An arginine projecting from a β-strand marked the binding site on the target, a single-stranded DNA-binding protein from Bacillales. Its charge stood beside a largely nonpolar stretch of sheet, across which lay a helical minibinder of 77 residues. Every structure and binding outcome discussed here was computed, not measured.

Target sequence: MINQVTLVGRLTKEPELKWTAEDRAVLNLTLALNRFGKNKRVDNDADFIQCVIWGKRAEATAEFCAKGQLVGVVGELQSRNYLNKEEQKIYITEVLVHQIRYLSSRNKDERVVNIPQEEDE

Starting binder sequence: SNLNGARIIFKYLISKTPEGRQLATLGLRFLGQEVAKQSERSRRRVRDLVEKALRYAQRKGDEEAIRVLKETIGILN

That arginine, target Arg10, formed a salt bridge with Glu34 on the binder's second helix. The same helix set Leu23, Leu26 and Phe30 against the sheet, while Ile8, Ile9 and Tyr12 of the first helix gathered around target Leu103. Each mutant was made from, and compared with, the best binder so far, called the parent sequence. Mutations were carried forward only when the mutant outranked its parent.

The first mutant changed glutamate 34 to histidine, lysine 37 to glutamine and isoleucine 75 to asparagine, and its predicted binding trailed that of the parent sequence. It could not be placed reliably on the target. Binder Lys37 and Ile75 had made no steady contact, so losing the bridge to target Arg10 was a plausible cause, though not an isolated one.

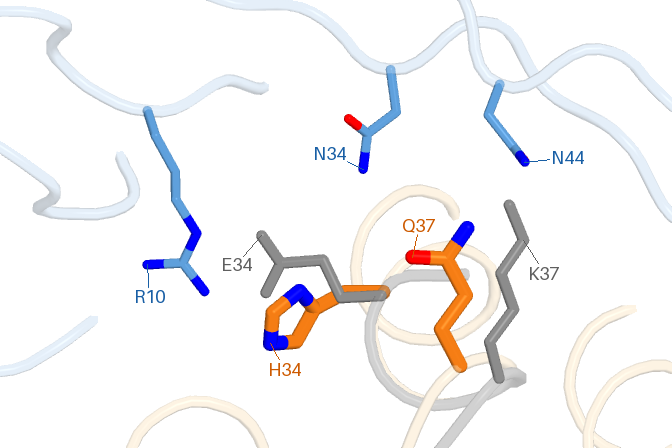
Glutamate 34 to histidine and lysine 37 to glutamine, overlaid on the parent's pose, with old side chains gray, new ones orange and target Arg10, Asn34 and Asn44 blue. The close-ups each come from a single predicted structure, whose polar contacts are dashed; the text counts only contacts that most of the models share.

With glutamate 71 to lysine, modelled engagement of the target persisted essentially unchanged. This fourth-helix glutamate had only grazed target Phe36, and lysine found no lasting partner. The binder shifted, trading some contacts for others.

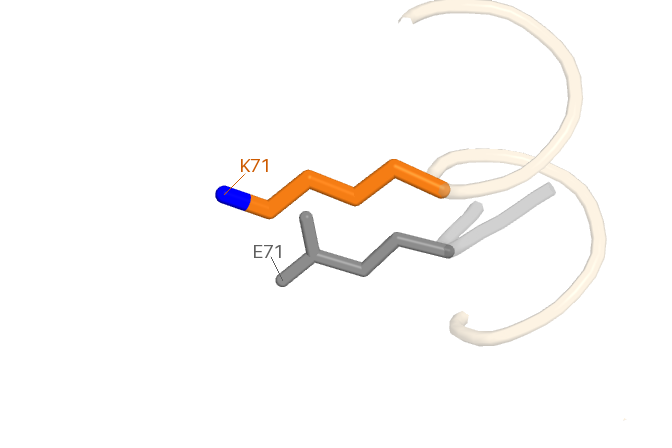
Glutamate 71 to lysine, with the parent overlaid on the mutant's pose and no target residue near enough to draw.

When leucine 23 was changed to isoleucine, the target was predicted to be held far more tightly. Both side chains lay against target Thr6, Gly72 and Arg101, but isoleucine exchanged Val74 for Leu103. The binder also resettled, its Tyr12 and Glu19 forming hydrogen bonds to target Gln117 and Gln4, and its Thr17 reaching target Asp120. Branching nearer the backbone probably suited this shallow surface. The mutant became the parent sequence.

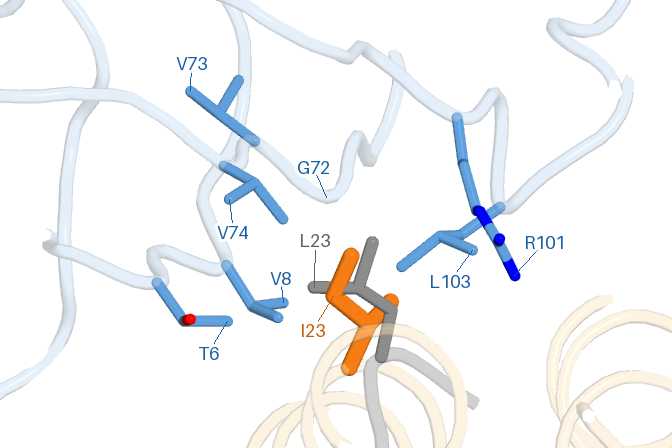
Leucine 23 to isoleucine, among target Thr6, Gly72, Val74, Arg101 and Leu103.

Following glycine 5 to phenylalanine, the binder was expected to bind much less tightly. The first-helix glycine had just brushed target Leu103, and the mutant gave no dependable complex. A rigid ring may have been too bulky for the gap.

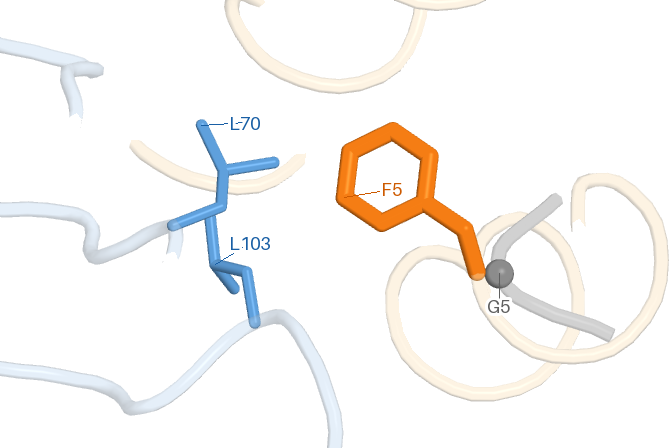
Glycine 5 to phenylalanine, beside target Leu70 and Leu103.

Computed binding by a mutant combining glutamate 19 to arginine, arginine 29 to methionine and glutamine 33 to methionine fell far behind that of the parent sequence. Binder Glu19 and Gln33 had hydrogen-bonded to target Gln4 and the Arg35 backbone, and binder Arg29 had leaned on target Phe36. With these second-helix residues replaced together, placement became uncertain, and none could be blamed alone.

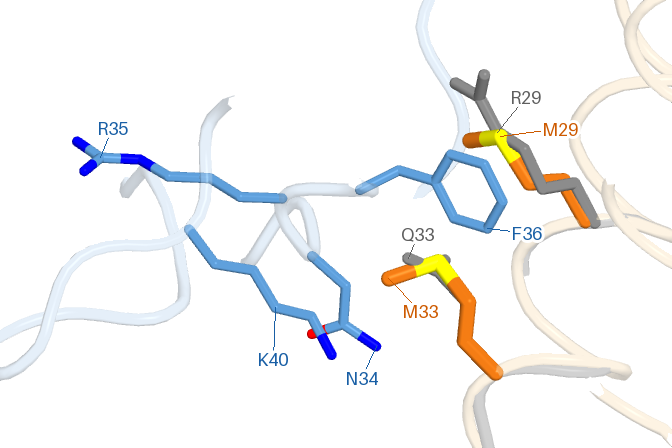
Glutamine 33 to methionine and arginine 29 to methionine, overlaid on the parent's pose near target Asn34, Arg35 and Phe36.

With isoleucine 8 to glutamine, isoleucine 23 to leucine and glutamine 33 to serine, predicted engagement waned. Binder position 8 lost target Ser104, and position 33 traded target Arg35 and Phe36 for a hydrogen bond to Asn34. Position 23 lost target Leu103, and the outlying contacts that had arrived with isoleucine vanished, suggesting that the reversion contributed.

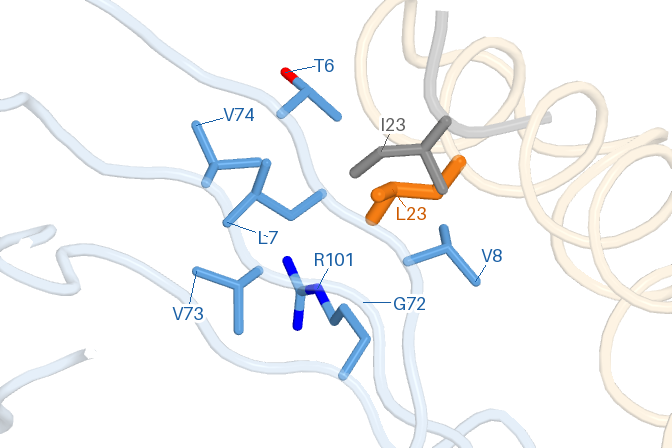
Isoleucine 23 to leucine, near target Thr6, Gly72, Val74 and Arg101.

When phenylalanine 30 became leucine, the target was modelled as more weakly held. The ring had spanned target Val8, Gly9, Arg10, Asn34 and Leu70, whereas leucine reached only Val8 and Leu70. Its branched shape may have fitted this patch awkwardly.

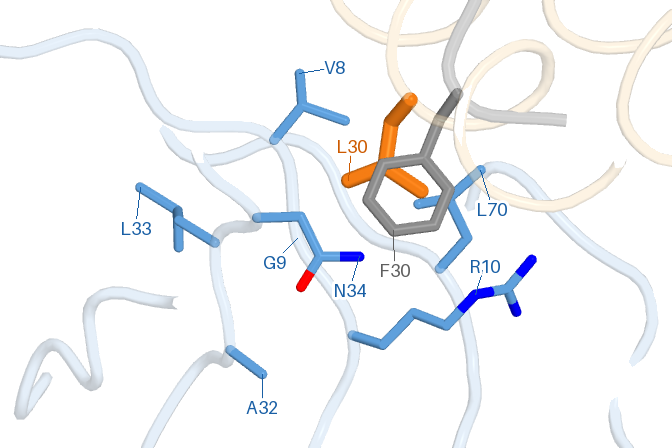
Phenylalanine 30 to leucine, facing target Val8, Gly9, Arg10, Asn34 and Leu70.

After isoleucine 8 to phenylalanine, leucine 26 to methionine and glutamate 71 to aspartate, the binder was predicted to bind less tightly. Its Phe8 lay on target Ser104 and Ser105 but missed Leu103, its Met26 kept target Val8, and its Asp71 lost target Phe36. The binder moved, giving up hydrogen bonds to target Gln117 and Thr6, so the cost may have been spread across the interface.

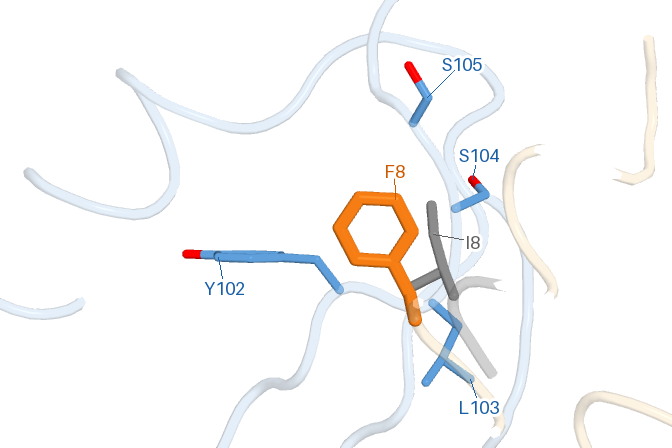
Isoleucine 8 to phenylalanine, with the parent overlaid on the mutant's pose, near target Leu103, Ser104 and Ser105.

Predicted binding by the threonine 17 to lysine mutant fell short of the parent's. This loop threonine had rested on target Asp120, which lysine scarcely reached despite its opposite charge, and binder Glu19 no longer packed against target Gln4. Nearby target Arg101 may have made another positive charge unwelcome.

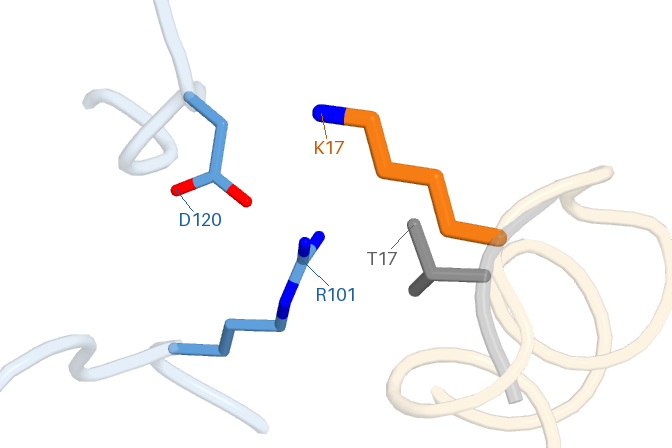
Threonine 17 to lysine, with target Arg101 and Asp120.

With isoleucine 9 to leucine, lysine 16 to glycine and isoleucine 23 to tyrosine, computed engagement waned sharply, and no trustworthy arrangement emerged. Binder Ile9 and Ile23 had both touched target Leu103, while the loop's Lys16 had no regular partner. Crowding by tyrosine against the sheet seemed likely, but was not tested separately.

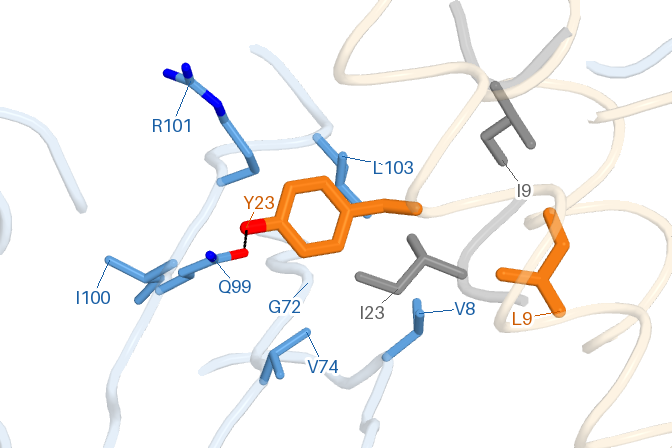
Isoleucine 23 to tyrosine and isoleucine 9 to leucine, among target Gly72, Val74, Arg101 and Leu103.

On changing isoleucine 9 to methionine, tyrosine 12 to tryptophan and glycine 20 to tyrosine, the target was expected to be held far more weakly. The original residues had sat around target Arg101 and Leu103. Larger rings may have overfilled that space, although the complex was too uncertain to show it.

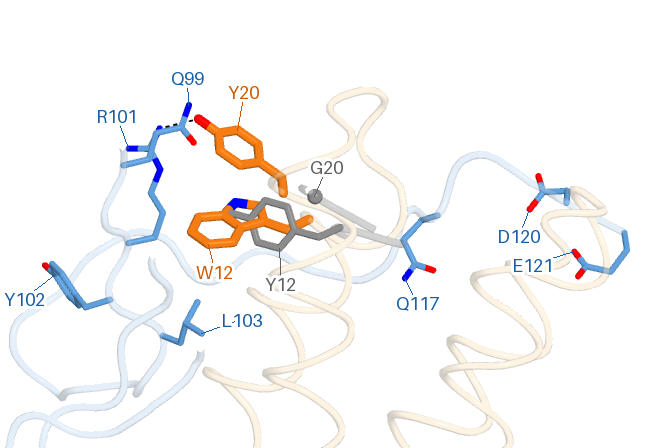
Tyrosine 12 to tryptophan and glycine 20 to tyrosine, near target Arg101, Leu103 and Gln117.

Following isoleucine 23 to valine, leucine 26 to glutamate and glutamate 71 to arginine, the binder was predicted to bind far less tightly, and its position was unresolved. Valine shortened a central side chain, glutamate put a charge where leucine had covered target Val8, and arginine replaced a neighbour of target Phe36. Burying an unpaired carboxylate is costly and could have contributed.

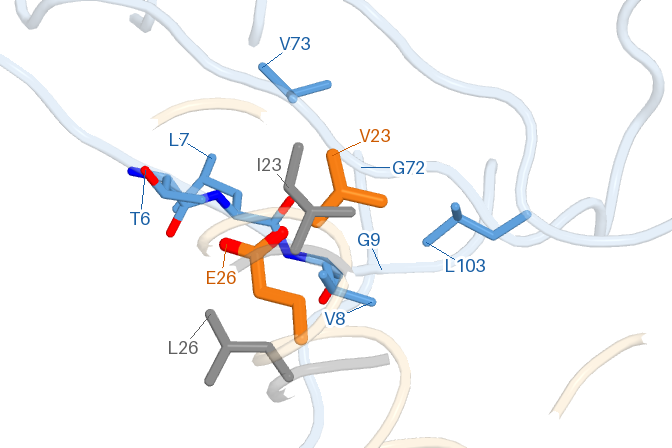
Isoleucine 23 to valine and leucine 26 to glutamate, overlaid on the parent's pose near target Thr6, Val8, Gly72 and Leu103.

Modelled binding by the glutamate 34 to tryptophan mutant trailed that of the parent sequence by a wide margin, with no credible docking. Tryptophan could not replace the salt bridge to target Arg10. Like the earlier histidine mutant, this pointed to a need for negative charge here.

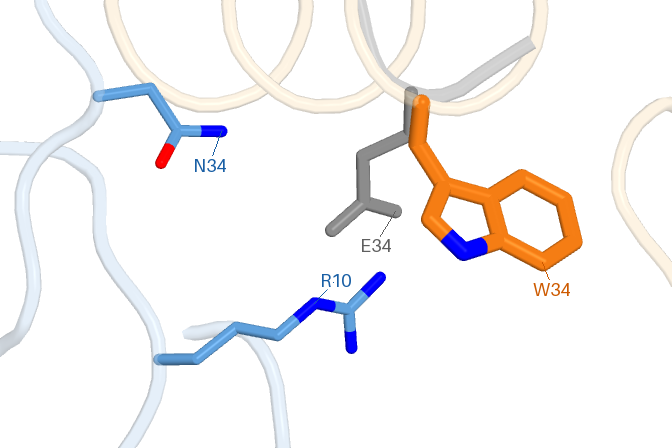
Glutamate 34 to tryptophan, overlaid on the parent's pose beside target Arg10 and Asn34.

With tyrosine 12 to histidine, predicted engagement stayed about level. Histidine still lay against target Arg101 and Leu103, and hydrogen-bonded to Arg101 instead of Gln117, apparently an even exchange.

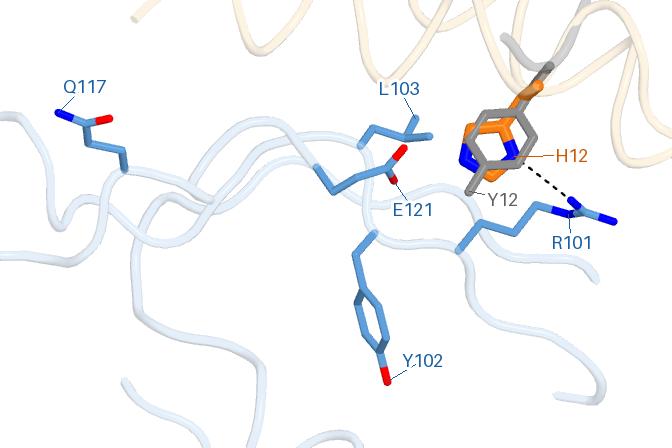
Tyrosine 12 to histidine, with target Arg101, Leu103 and Gln117.

When threonine 17 to aspartate, glutamate 19 to isoleucine and glycine 20 to aspartate were introduced, the target was predicted to be held more tightly. Binder Asp20 formed a salt bridge with target Arg101, which glycine had merely skimmed, and binder Asp17 lightly touched the same arginine. Position 19 gave up its hydrogen bond to target Gln4. Charge pairing was a reasonable explanation, though no mutant isolated it. All three mutations entered the parent sequence.

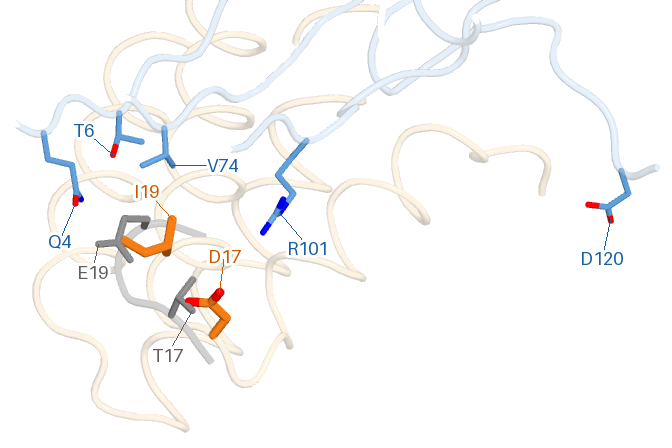
Glutamate 19 to isoleucine and threonine 17 to aspartate, near target Gln4, Val74, Arg101 and Asp120.

Following tyrosine 12 to leucine, arginine 41 to methionine and leucine 49 to phenylalanine, the binder was expected to bind more tightly. Its Leu12 kept target Arg101 but lost Leu103. On the third helix, position 41 still had no steady partner, whereas Phe49 newly met target Ile115. The binder shifted, bringing its Ile19 onto target Val74 and its Gln33 onto target Phe36. Added nonpolar packing may have helped, and the mutations were carried forward as a group.

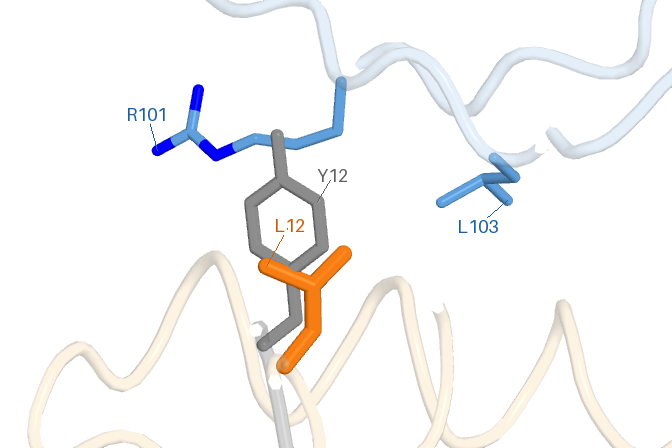
Tyrosine 12 to leucine, with the parent overlaid on the mutant's pose, beside target Arg101 and Leu103.

Computed binding by the glycine 5 to glutamate mutant surpassed that of the parent sequence. Where glycine had offered almost nothing, glutamate formed a salt bridge with target Arg10, lay against Leu70 and Ser104, and hydrogen-bonded to that serine. Unlike phenylalanine, a flexible acid could presumably thread through to polar partners. This mutation was kept.

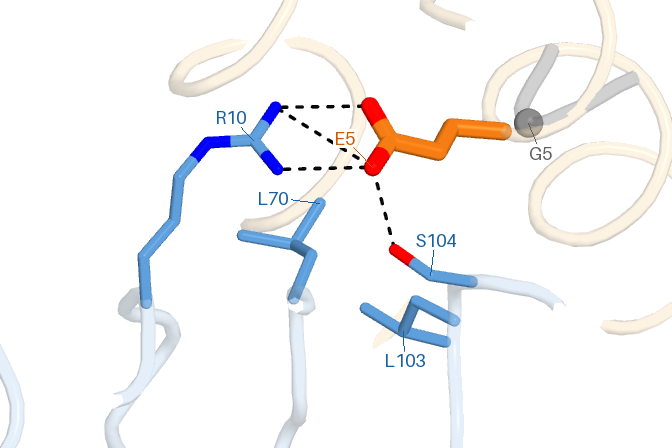
Glycine 5 to glutamate, among target Arg10, Leu70, Leu103 and Ser104.

With glutamate 5 to leucine, isoleucine 23 to arginine and phenylalanine 30 to isoleucine, modelled engagement dropped steeply, leaving no well-defined complex. The mutant removed an acid paired with target Arg10, put a positive charge by target Arg101 and replaced the ring over target Val8. Any of these could have mattered.

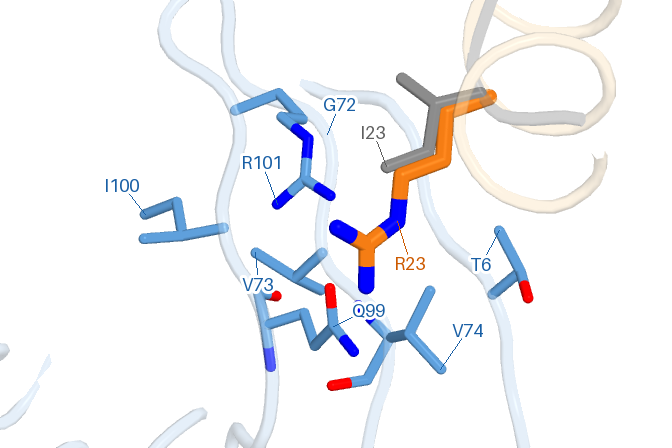
Isoleucine 23 to arginine, overlaid on the parent's pose near target Thr6, Gly72, Val74 and Arg101.

When phenylalanine 30 became serine, the target was predicted to be held about equally tightly. Serine surrendered the ring's broad footprint and made only glancing contact with target Val8 and Phe36. The contacts did not explain why this was tolerated when leucine, in an earlier parent, was not. The parent sequence stayed as it was.

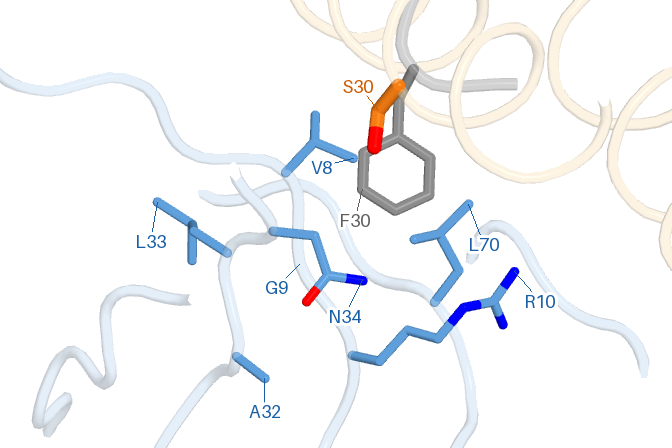
Phenylalanine 30 to serine, facing target Val8, Gly9, Arg10, Asn34 and Leu70.

The best design overall was the glycine 5 to glutamate mutant, which also carried Leu12, Asp17, Ile19, Asp20, Ile23, Met41 and Phe49. Its predicted binding ranked far above that of the start, and its interface was modelled with confidence.

Final binder sequence: SNLNEARIIFKLLISKDPIDRQIATLGLRFLGQEVAKQSEMSRRRVRDFVEKALRYAQRKGDEEAIRVLKETIGILN

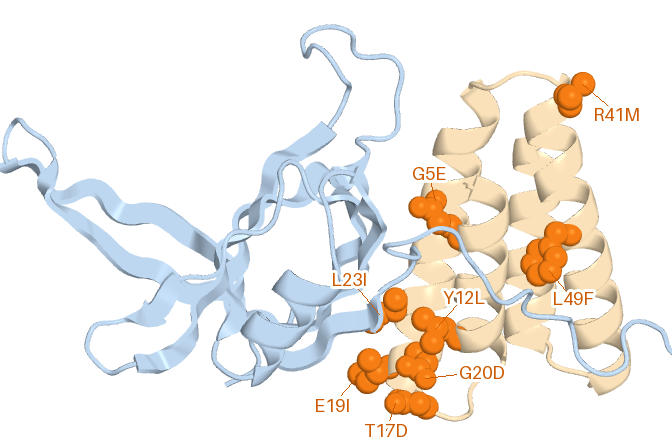
The whole final complex, with the target pale blue, the binder pale orange and side chains that differ from the start as orange spheres.

The predictions favored a nonpolar centre flanked by acids: binder Glu5 and Glu34 for target Arg10, and binder Asp17 and Asp20 for target Arg101. In the centre, isoleucine at binder position 23 was the clearest preference. Around it, binder Ile8 and Ile9 covered target Leu103, binder Leu26 covered target Val8, and binder Phe49 reached target Ile115, although those positions were never varied alone. Position 12 accepted several side chains that kept contact with target Arg101, and position 30 did well with phenylalanine or serine but less well with leucine.

The predictions disfavored phenylalanine at binder position 5, lysine at 17 and loss of the acid at 34. Less certainly, since the evidence came from combined mutations, they also argued against large rings at 20 or 23 and charges at 23 or 26.